# Substitutions in a minibinder against endoribonuclease YbeY

The target was endoribonuclease YbeY from Devosiaceae.

Target sequence: MTLSVEINIENGDWPETLAPLAERVLTAALENSGFAIDGPCEISVLLTDDASQQALNREWRDKDKPTNVLSFPALDADDAIEGLLGDISLAYETLVAEADELEKPFEHHFAHLLVHGMLHVLGYDHETENEALAMEARETDIMGLLGYPDPYDGQVLLND

Starting minibinder sequence: GLSEKERKLFARFIRIMGRSLSIFLRIVKLRYEANGGSLSEEWLKEEIEKFLGRAERITDRMYRKWKKIKAEEQ

The predicted pose of the binder on its target:
Amino acid sequence: MTLSVEINIENGDWPETLAPLAERVLTAALENSGFAIDGPCEISVLLTDDASQQALNREWRDKDKPTNVLSFPALDADDAIEGLLGDISLAYETLVAEADELEKPFEHHFAHLLVHGMLHVLGYDHETENEALAMEARETDIMGLLGYPDPYDGQVLLND
Amino acid sequence: GLSEKERKLFARFIRIMGRSLSIFLRIVKLRYEANGGSLSEEWLKEEIEKFLGRAERITDRMYRKWKKIKAEEQ
């Protein structure tokens, strides 16, 4: 096992079945990230509610704003991929609302946000169009390996 | 004083460690409240050991990076 996942359920009606799913998803994302893995890795996941997520966002981030997922990388760009990778936190009510809007099963959206968060922790970014396209392509590949449809094409209409 | 590279390294170390401690304390507080104002001794020992292991790994990474900075300054 190359990844140790610590999952903490703080608040929200998170199904207990999500812990094994999160471990499988994050492992696939790490192994298929396009980075060489240099040793045993660890990551923590906090499953919480919108209010707690907002408090974490205010306390620990610089200005990045998505409330659905927060990523806190512990690696710098030239660090070896080993040890503590970082932390990911998810907001329950926001995920439920987004899954409903996108007409996706909650499990699908949950998996996608974890893949997204892992790639951020590893150093992917989406500040430019090229970065966004590269990150989305990697997310789509990983989601496909997990058996999920294209997360950016799960709507009735295809979007850019 | 500290070089710019050293200052950035220690600042990042403090933020990562501080966040890890904050999350640990939130988890302990939530368990305490859920248990009606108490904690299992065994559960608390296990949680402390997990936190200390994580803190040691964070510290080890900081130390290795610091040594690299000093080697480059030689």

All structures, and all judgements of how a substitution affected binding, came from computation rather than measurement.

(1) The first design carried R19->I in helix 1 of the binder, where the arginine had rested against the target's W60 and F72 and formed a salt bridge with its D87. The modelled interaction became stronger, and this design became the current lead. Isoleucine kept both aromatic contacts, although the bridge to D87 was lost, as was one between binder R64 and target E82. The aromatic patch probably suited a compact, uncharged side chain better than a charge that is costly to shield from water.

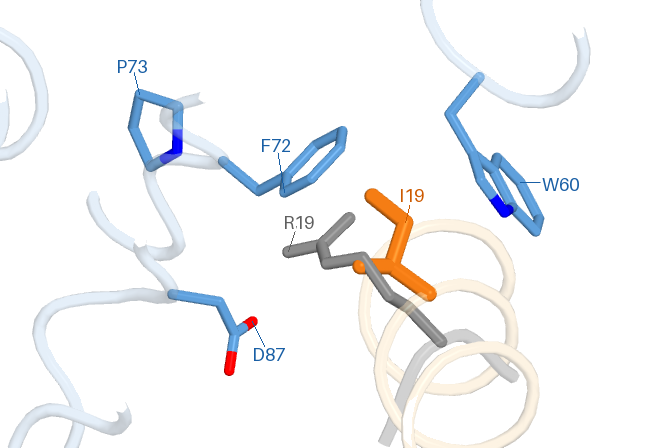
R19->I beside target W60, F72 and D87, with the old side chain gray, the new one orange and target residues blue. Throughout, dashed lines are the polar contacts of just the one model drawn; the text counts only contacts that most of the models share.

(2) In helix 2, R61->L replaced an arginine that hydrogen-bonded to the target backbone at A74, E82 and L84. The predicted interaction was far weaker, and the substitution was dropped. The binder could no longer be placed reliably on the target. Leucine's side chain cannot donate hydrogen bonds, so an anchor to these loop residues had probably been removed.

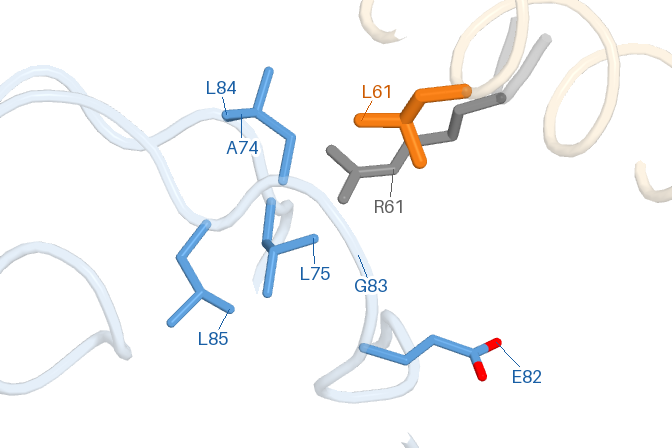
R61->L with target A74, E82 and L84.

(3) I19->M exchanged the isoleucine lying against target W60 and F72 for a longer, more flexible side chain. Modelled binding was essentially unchanged, and the current lead kept isoleucine. Methionine touched the same rings, while salt bridges appeared from binder R26 to target E10 and from binder R64 to target E82. The patch seemed to accept either nonpolar shape.

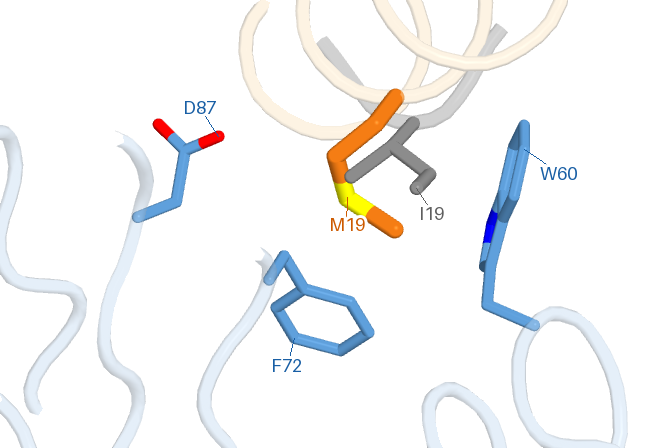
I19->M near target W60, F72 and D87.

(4) R61->V put a short, branched residue in place of the arginine bonded to the backbone of target A74, E82 and L84. This weakened the modelled interaction greatly, so R61 stayed. No dependable arrangement of the complex emerged. As with leucine, the likely cause was the loss of arginine's reach and hydrogen-bond donors.

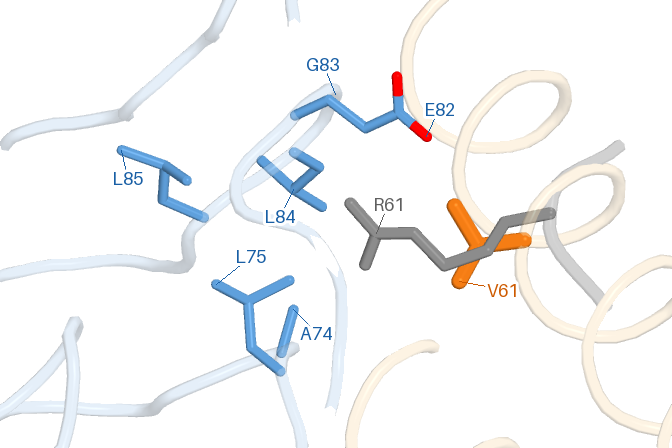
R61->V with target A74, E82 and L84.

(5) R54->N altered a helix 2 residue that leaned on target L84 and paired with target D87. A much weaker interaction was predicted, and the design was set aside. Asparagine still touched L84 but could not form the salt bridge. Binder R61 gained contact with target L75, but binder S22 lost its hydrogen bond to target W60, and binder K50 its bridge to target E6. The long, charged arginine may therefore have helped to seat both helices.

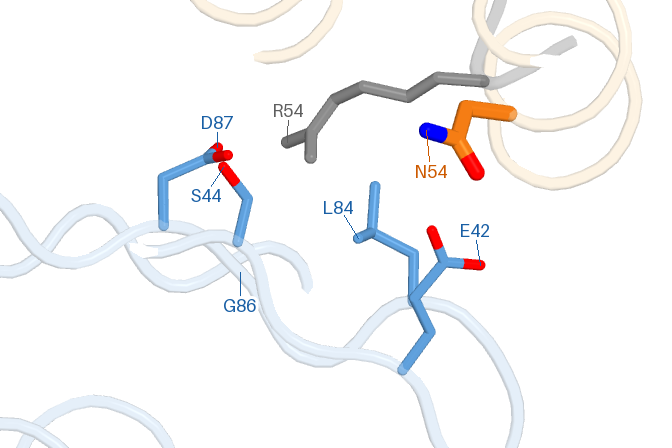
R54->N among target S44, L84 and D87.

(6) One turn along helix 2, R57->N replaced an arginine that lay against target E42 and formed a salt bridge with it. The computed interaction held about level, and the current lead was retained. Asparagine touched target G83 and hydrogen-bonded to the backbone of target L84. Among other shifts, binder R54 switched its salt bridge from target D87 to E42. The new contacts plausibly offset those lost.

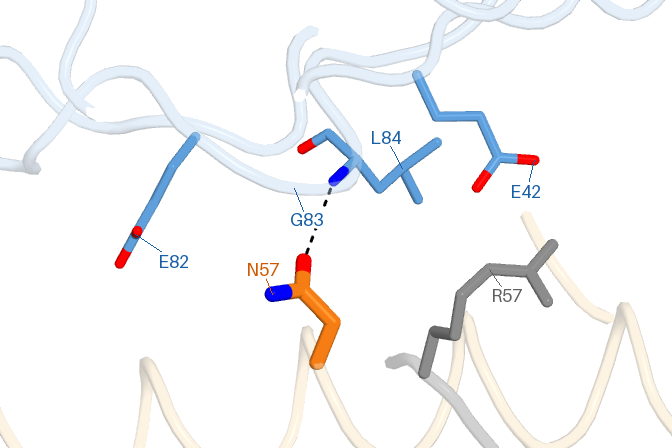
R57->N near target E42, G83 and L84.

(7) G18->Y added a large ring to helix 1, where glycine had only grazed target W60. The modelled interaction weakened, and glycine was kept. Tyrosine made fuller contact with W60, but the hydrogen bond from binder S22 to that tryptophan disappeared. The added bulk may have disturbed a neighbouring contact worth more than the one it supplied.

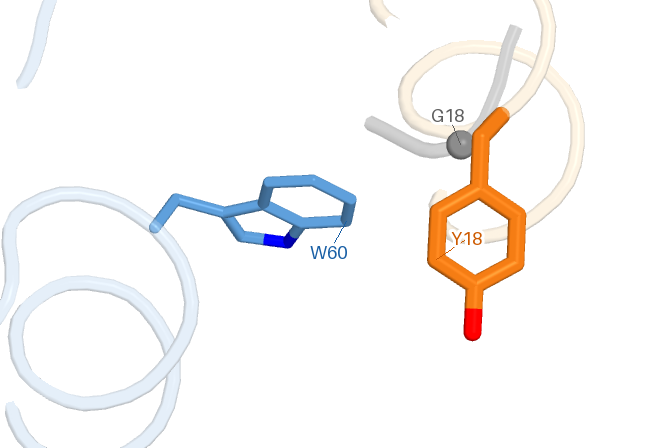
G18->Y beside target W60.

(8) With R57->H, histidine took the place of the arginine paired with target E42. Predicted binding declined, leaving the current lead as it was. Histidine touched target G83, and binder R54 picked up a bridge to E42, much as in the asparagine design. Both designs also lost the bond from binder S22 to target W60. Histidine, however, lacked asparagine's hydrogen bond to the target's L84 backbone, which may explain the difference.

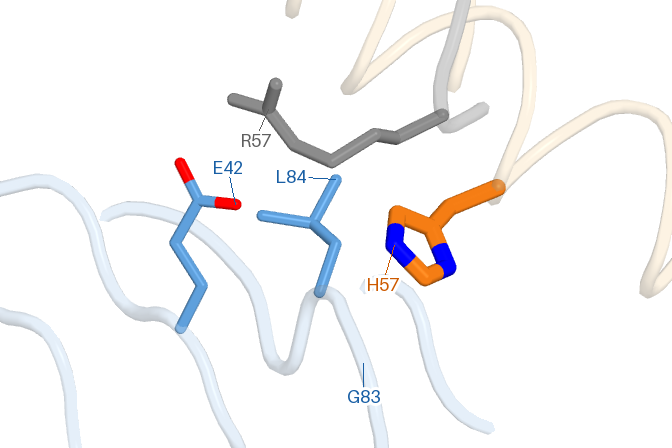
R57->H near target E42, G83 and L84.

(9) R12->M changed a helix 1 arginine that hydrogen-bonded to the backbone of target P73 and L75 and formed a salt bridge with target D76. The result was a weaker modelled interaction, and R12 was retained. Methionine lay along target A74, L75 and D76 without those polar bonds, and binder R57 lost its close packing with target E42. Nonpolar contact was apparently a poor replacement on this loop.

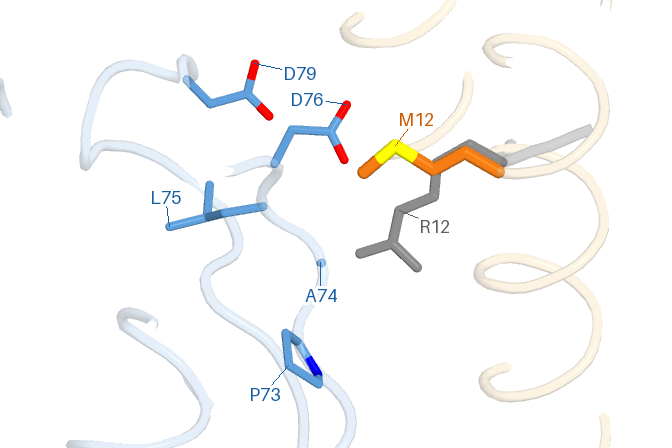
R12->M with target P73, A74, L75 and D76.

(10) K65->A shortened the helix 2 lysine that bridged target D76 and D79. The interaction was predicted to be far weaker, and the substitution was not kept. The binder's position was too uncertain for new contacts to be assigned. A positive charge between the two aspartates had presumably helped to secure this end of the helix.

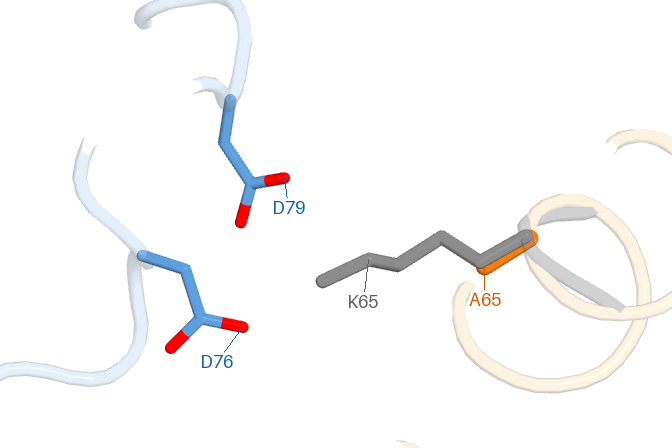
K65->A, overlaid on the earlier design's pose, with target D76 and D79.

(11) R15->E reversed the charge of a helix 1 residue that rested on target W60 and hydrogen-bonded to its backbone. The modelled interaction grew far stronger, and the design, now carrying R15->E/R19->I, became the current lead. Glutamate scarcely reached W60, while binder R31 gained contact with target E10. These contacts did not readily explain so large a gain. One possibility was that arginine had been unfavourable here, crowded by other positive charges on the binder.

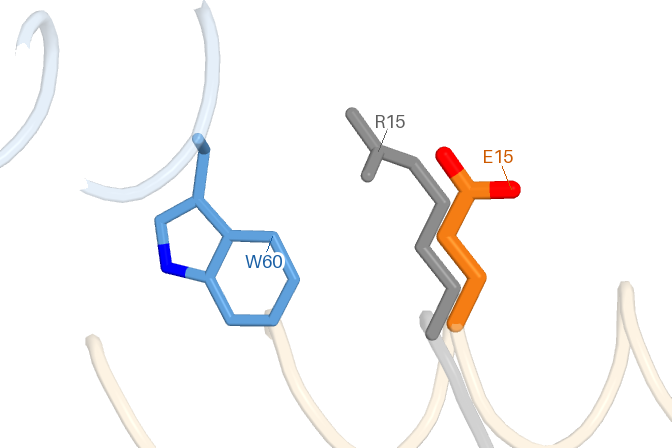
R15->E beside target W60.

(12) R61->Y placed an aromatic side chain where arginine bonded to the backbone of target A74, E82 and L84. Computed binding fell sharply, and the current lead stood. Tyrosine touched target L75 and D79 and hydrogen-bonded to the latter, but made none of the original backbone bonds. Binder R12 also lost its bond to the L75 backbone. A single hydroxyl apparently could not replace a guanidinium group able to engage several backbone carbonyls at once.

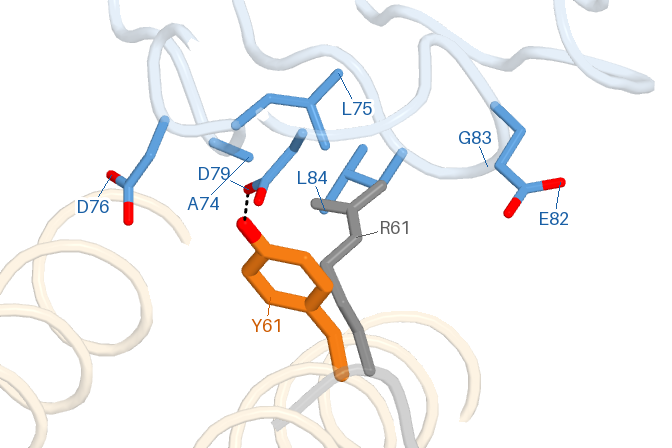
R61->Y among target A74, L75, D79, E82 and L84.

(13) R26->L replaced a helix 1 arginine that, in the current lead, lay against target S52 and L56. The predicted interaction strengthened, and R15->E/R19->I/R26->L was carried forward as the current lead. Leucine touched the same two residues of the target helix. Since arginine had formed no salt bridge in the preceding lead, leucine probably provided similar packing at a lower cost in desolvation and lost flexibility.

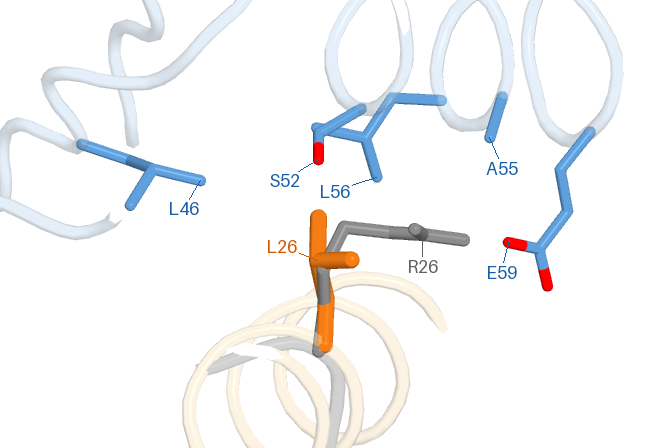
R26->L near target S52, L56 and E59.

(14) L26->Y enlarged the side chain facing target S52 and L56. The modelled interaction became weaker, so leucine stayed. Tyrosine kept both contacts, reached target A55 and hydrogen-bonded to the S52 backbone. The contacts alone did not account for the decline, though the rigid ring may have fitted this surface less comfortably than leucine.

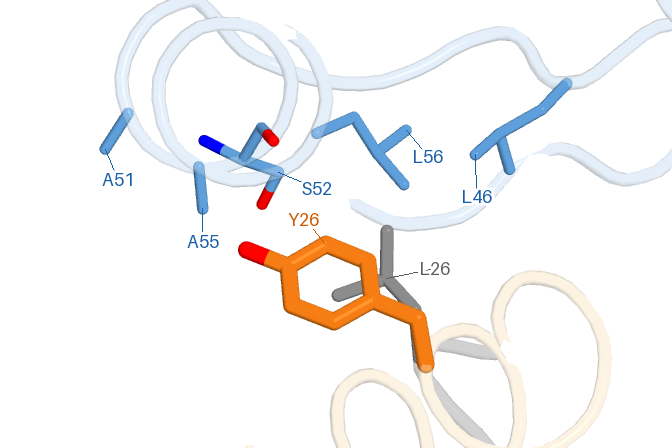
L26->Y near target S52, A55 and L56.

(15) I19->T introduced a smaller, partly polar residue where isoleucine met target W60 and F72. Little changed in the predicted interaction, and isoleucine remained in the current lead. Threonine maintained contact with both rings. Taken with the methionine design, this suggested that an uncharged side chain able to touch the aromatic pair mattered more than its exact shape.

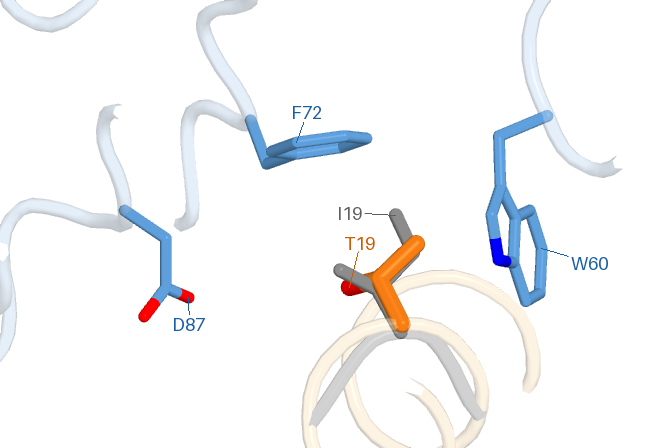
I19->T with target W60, F72 and D87.

(16) L30->R put a positive charge on helix 1 where leucine rested against target E10. Modelled binding weakened, and leucine was retained. Arginine still touched E10, and added a salt bridge to target D49 and a hydrogen bond to target S52. However, binder S22, I23 and I27 lost packing against target W60, F72 and E10, respectively. Accommodating the longer side chain may have eased the helix away from its other partners.

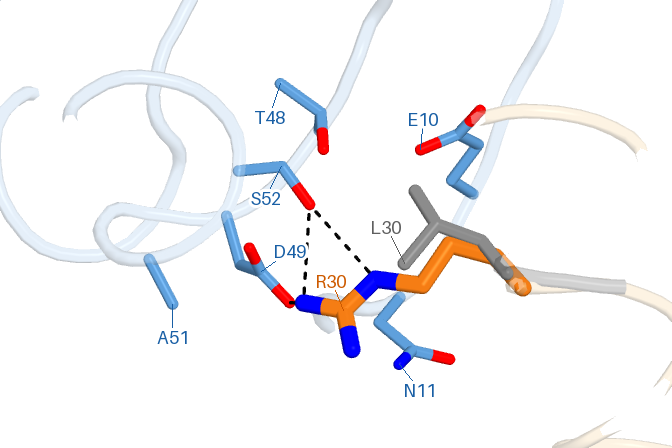
R30 in the L30->R design, with target E10, D49 and S52.

(17) M62->V changed a helix 2 residue that had no persistent contact with the target. The computed interaction stayed about the same, and the substitution was not carried forward. Valine likewise found no lasting partner, consistent with a position that contributed little to the interface despite lying next to binder R61.

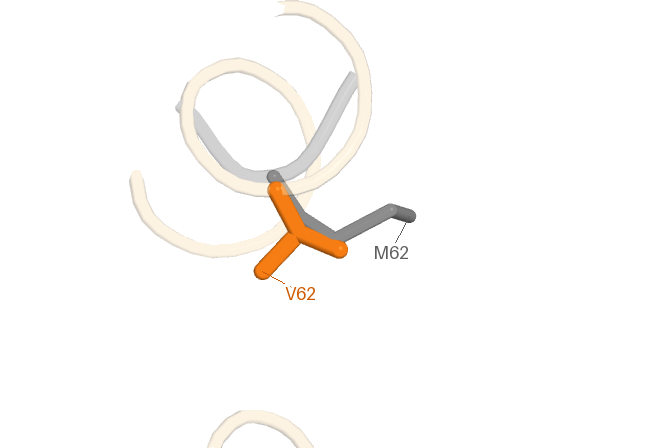
M62->V, with no target residue near enough to be drawn.

(18) E15->W installed a large aromatic residue where glutamate only brushed target W60. The modelled interaction was about as strong as before, and the current lead kept glutamate. Tryptophan settled against target W60 and F72. That such different residues performed alike suggested that the earlier gain at this position owed more to removing arginine than to adding a negative charge.

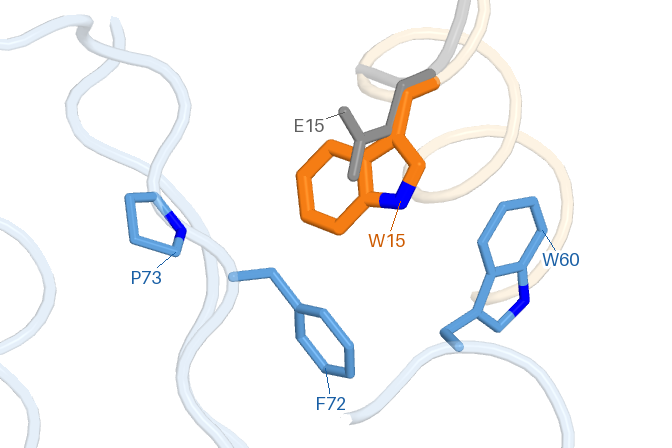
E15->W beside target W60, F72 and P73.

(19) L30->F exchanged the leucine touching target E10 for a bulkier hydrophobic residue. A weaker interaction was predicted, and the design was set aside. Phenylalanine kept the E10 contact, but binder S22, I23 and I27 lost packing against target W60, F72 and L46, respectively. The resemblance to the arginine design pointed to size, more than charge, as the likely problem.

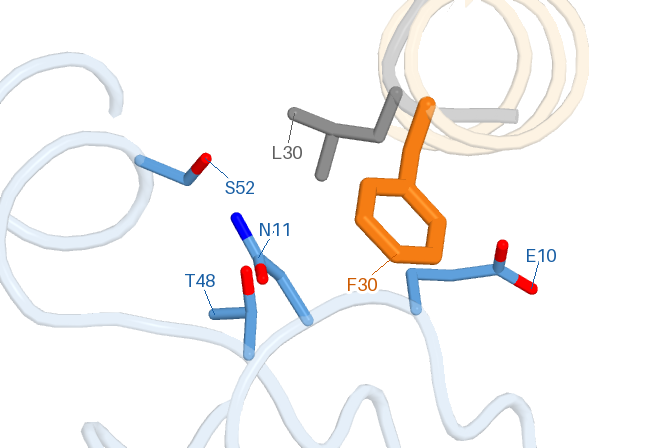
L30->F near target E10, N11, T48 and S52.

The best design overall was R15->E/R19->I/R26->L. Its interface was predicted with confidence, and its modelled interaction was far stronger than that of the starting design.

Final sequence: GLSEKERKLFARFIEIMGISLSIFLLIVKLRYEANGGSLSEEWLKEEIEKFLGRAERITDRMYRKWKKIKAEEQ

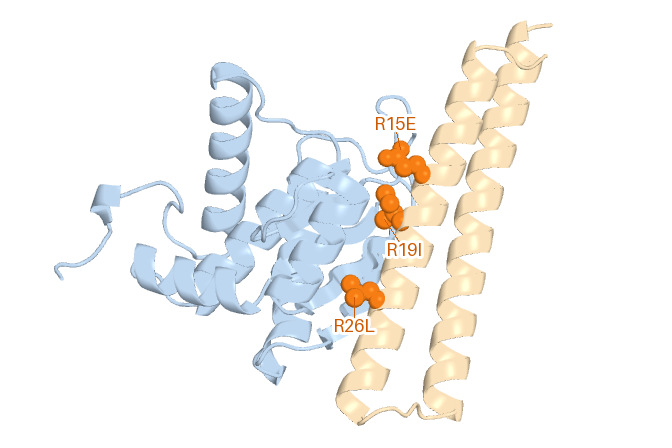
The final complex, with the target pale blue, the binder pale orange and side chains that differ from the start as orange spheres.

Against this target, the predictions favoured long, positively charged side chains where they met acidic residues or exposed loop backbone. Binder R61 bonded to the backbone of target A74, E82 and L84, binder K65 bridged target D76 and D79, and binder R54 paired with target D87. Every replacement tried at these positions greatly weakened predicted binding. Binder R12, on the target loop from P73 to D76, also mattered, though its loss cost less. Binder position 57 accepted arginine or asparagine, each with a polar partner, but fared worse with histidine.

Elsewhere on helix 1, the predictions favoured removing arginine from positions 15, 19 and 26, despite the target's many acidic residues. Position 15 did about equally well with glutamate or tryptophan. Position 19 suited an uncharged residue, whether isoleucine, methionine or threonine, against target W60 and F72, and position 26 suited leucine against target S52 and L56. The changes to avoid, besides stripping away the charged anchors, were the larger residues tried in place of binder G18, L26 and L30. These often added local contacts yet weakened the modelled interaction, and at positions 18 and 30 they came with losses elsewhere along the helix.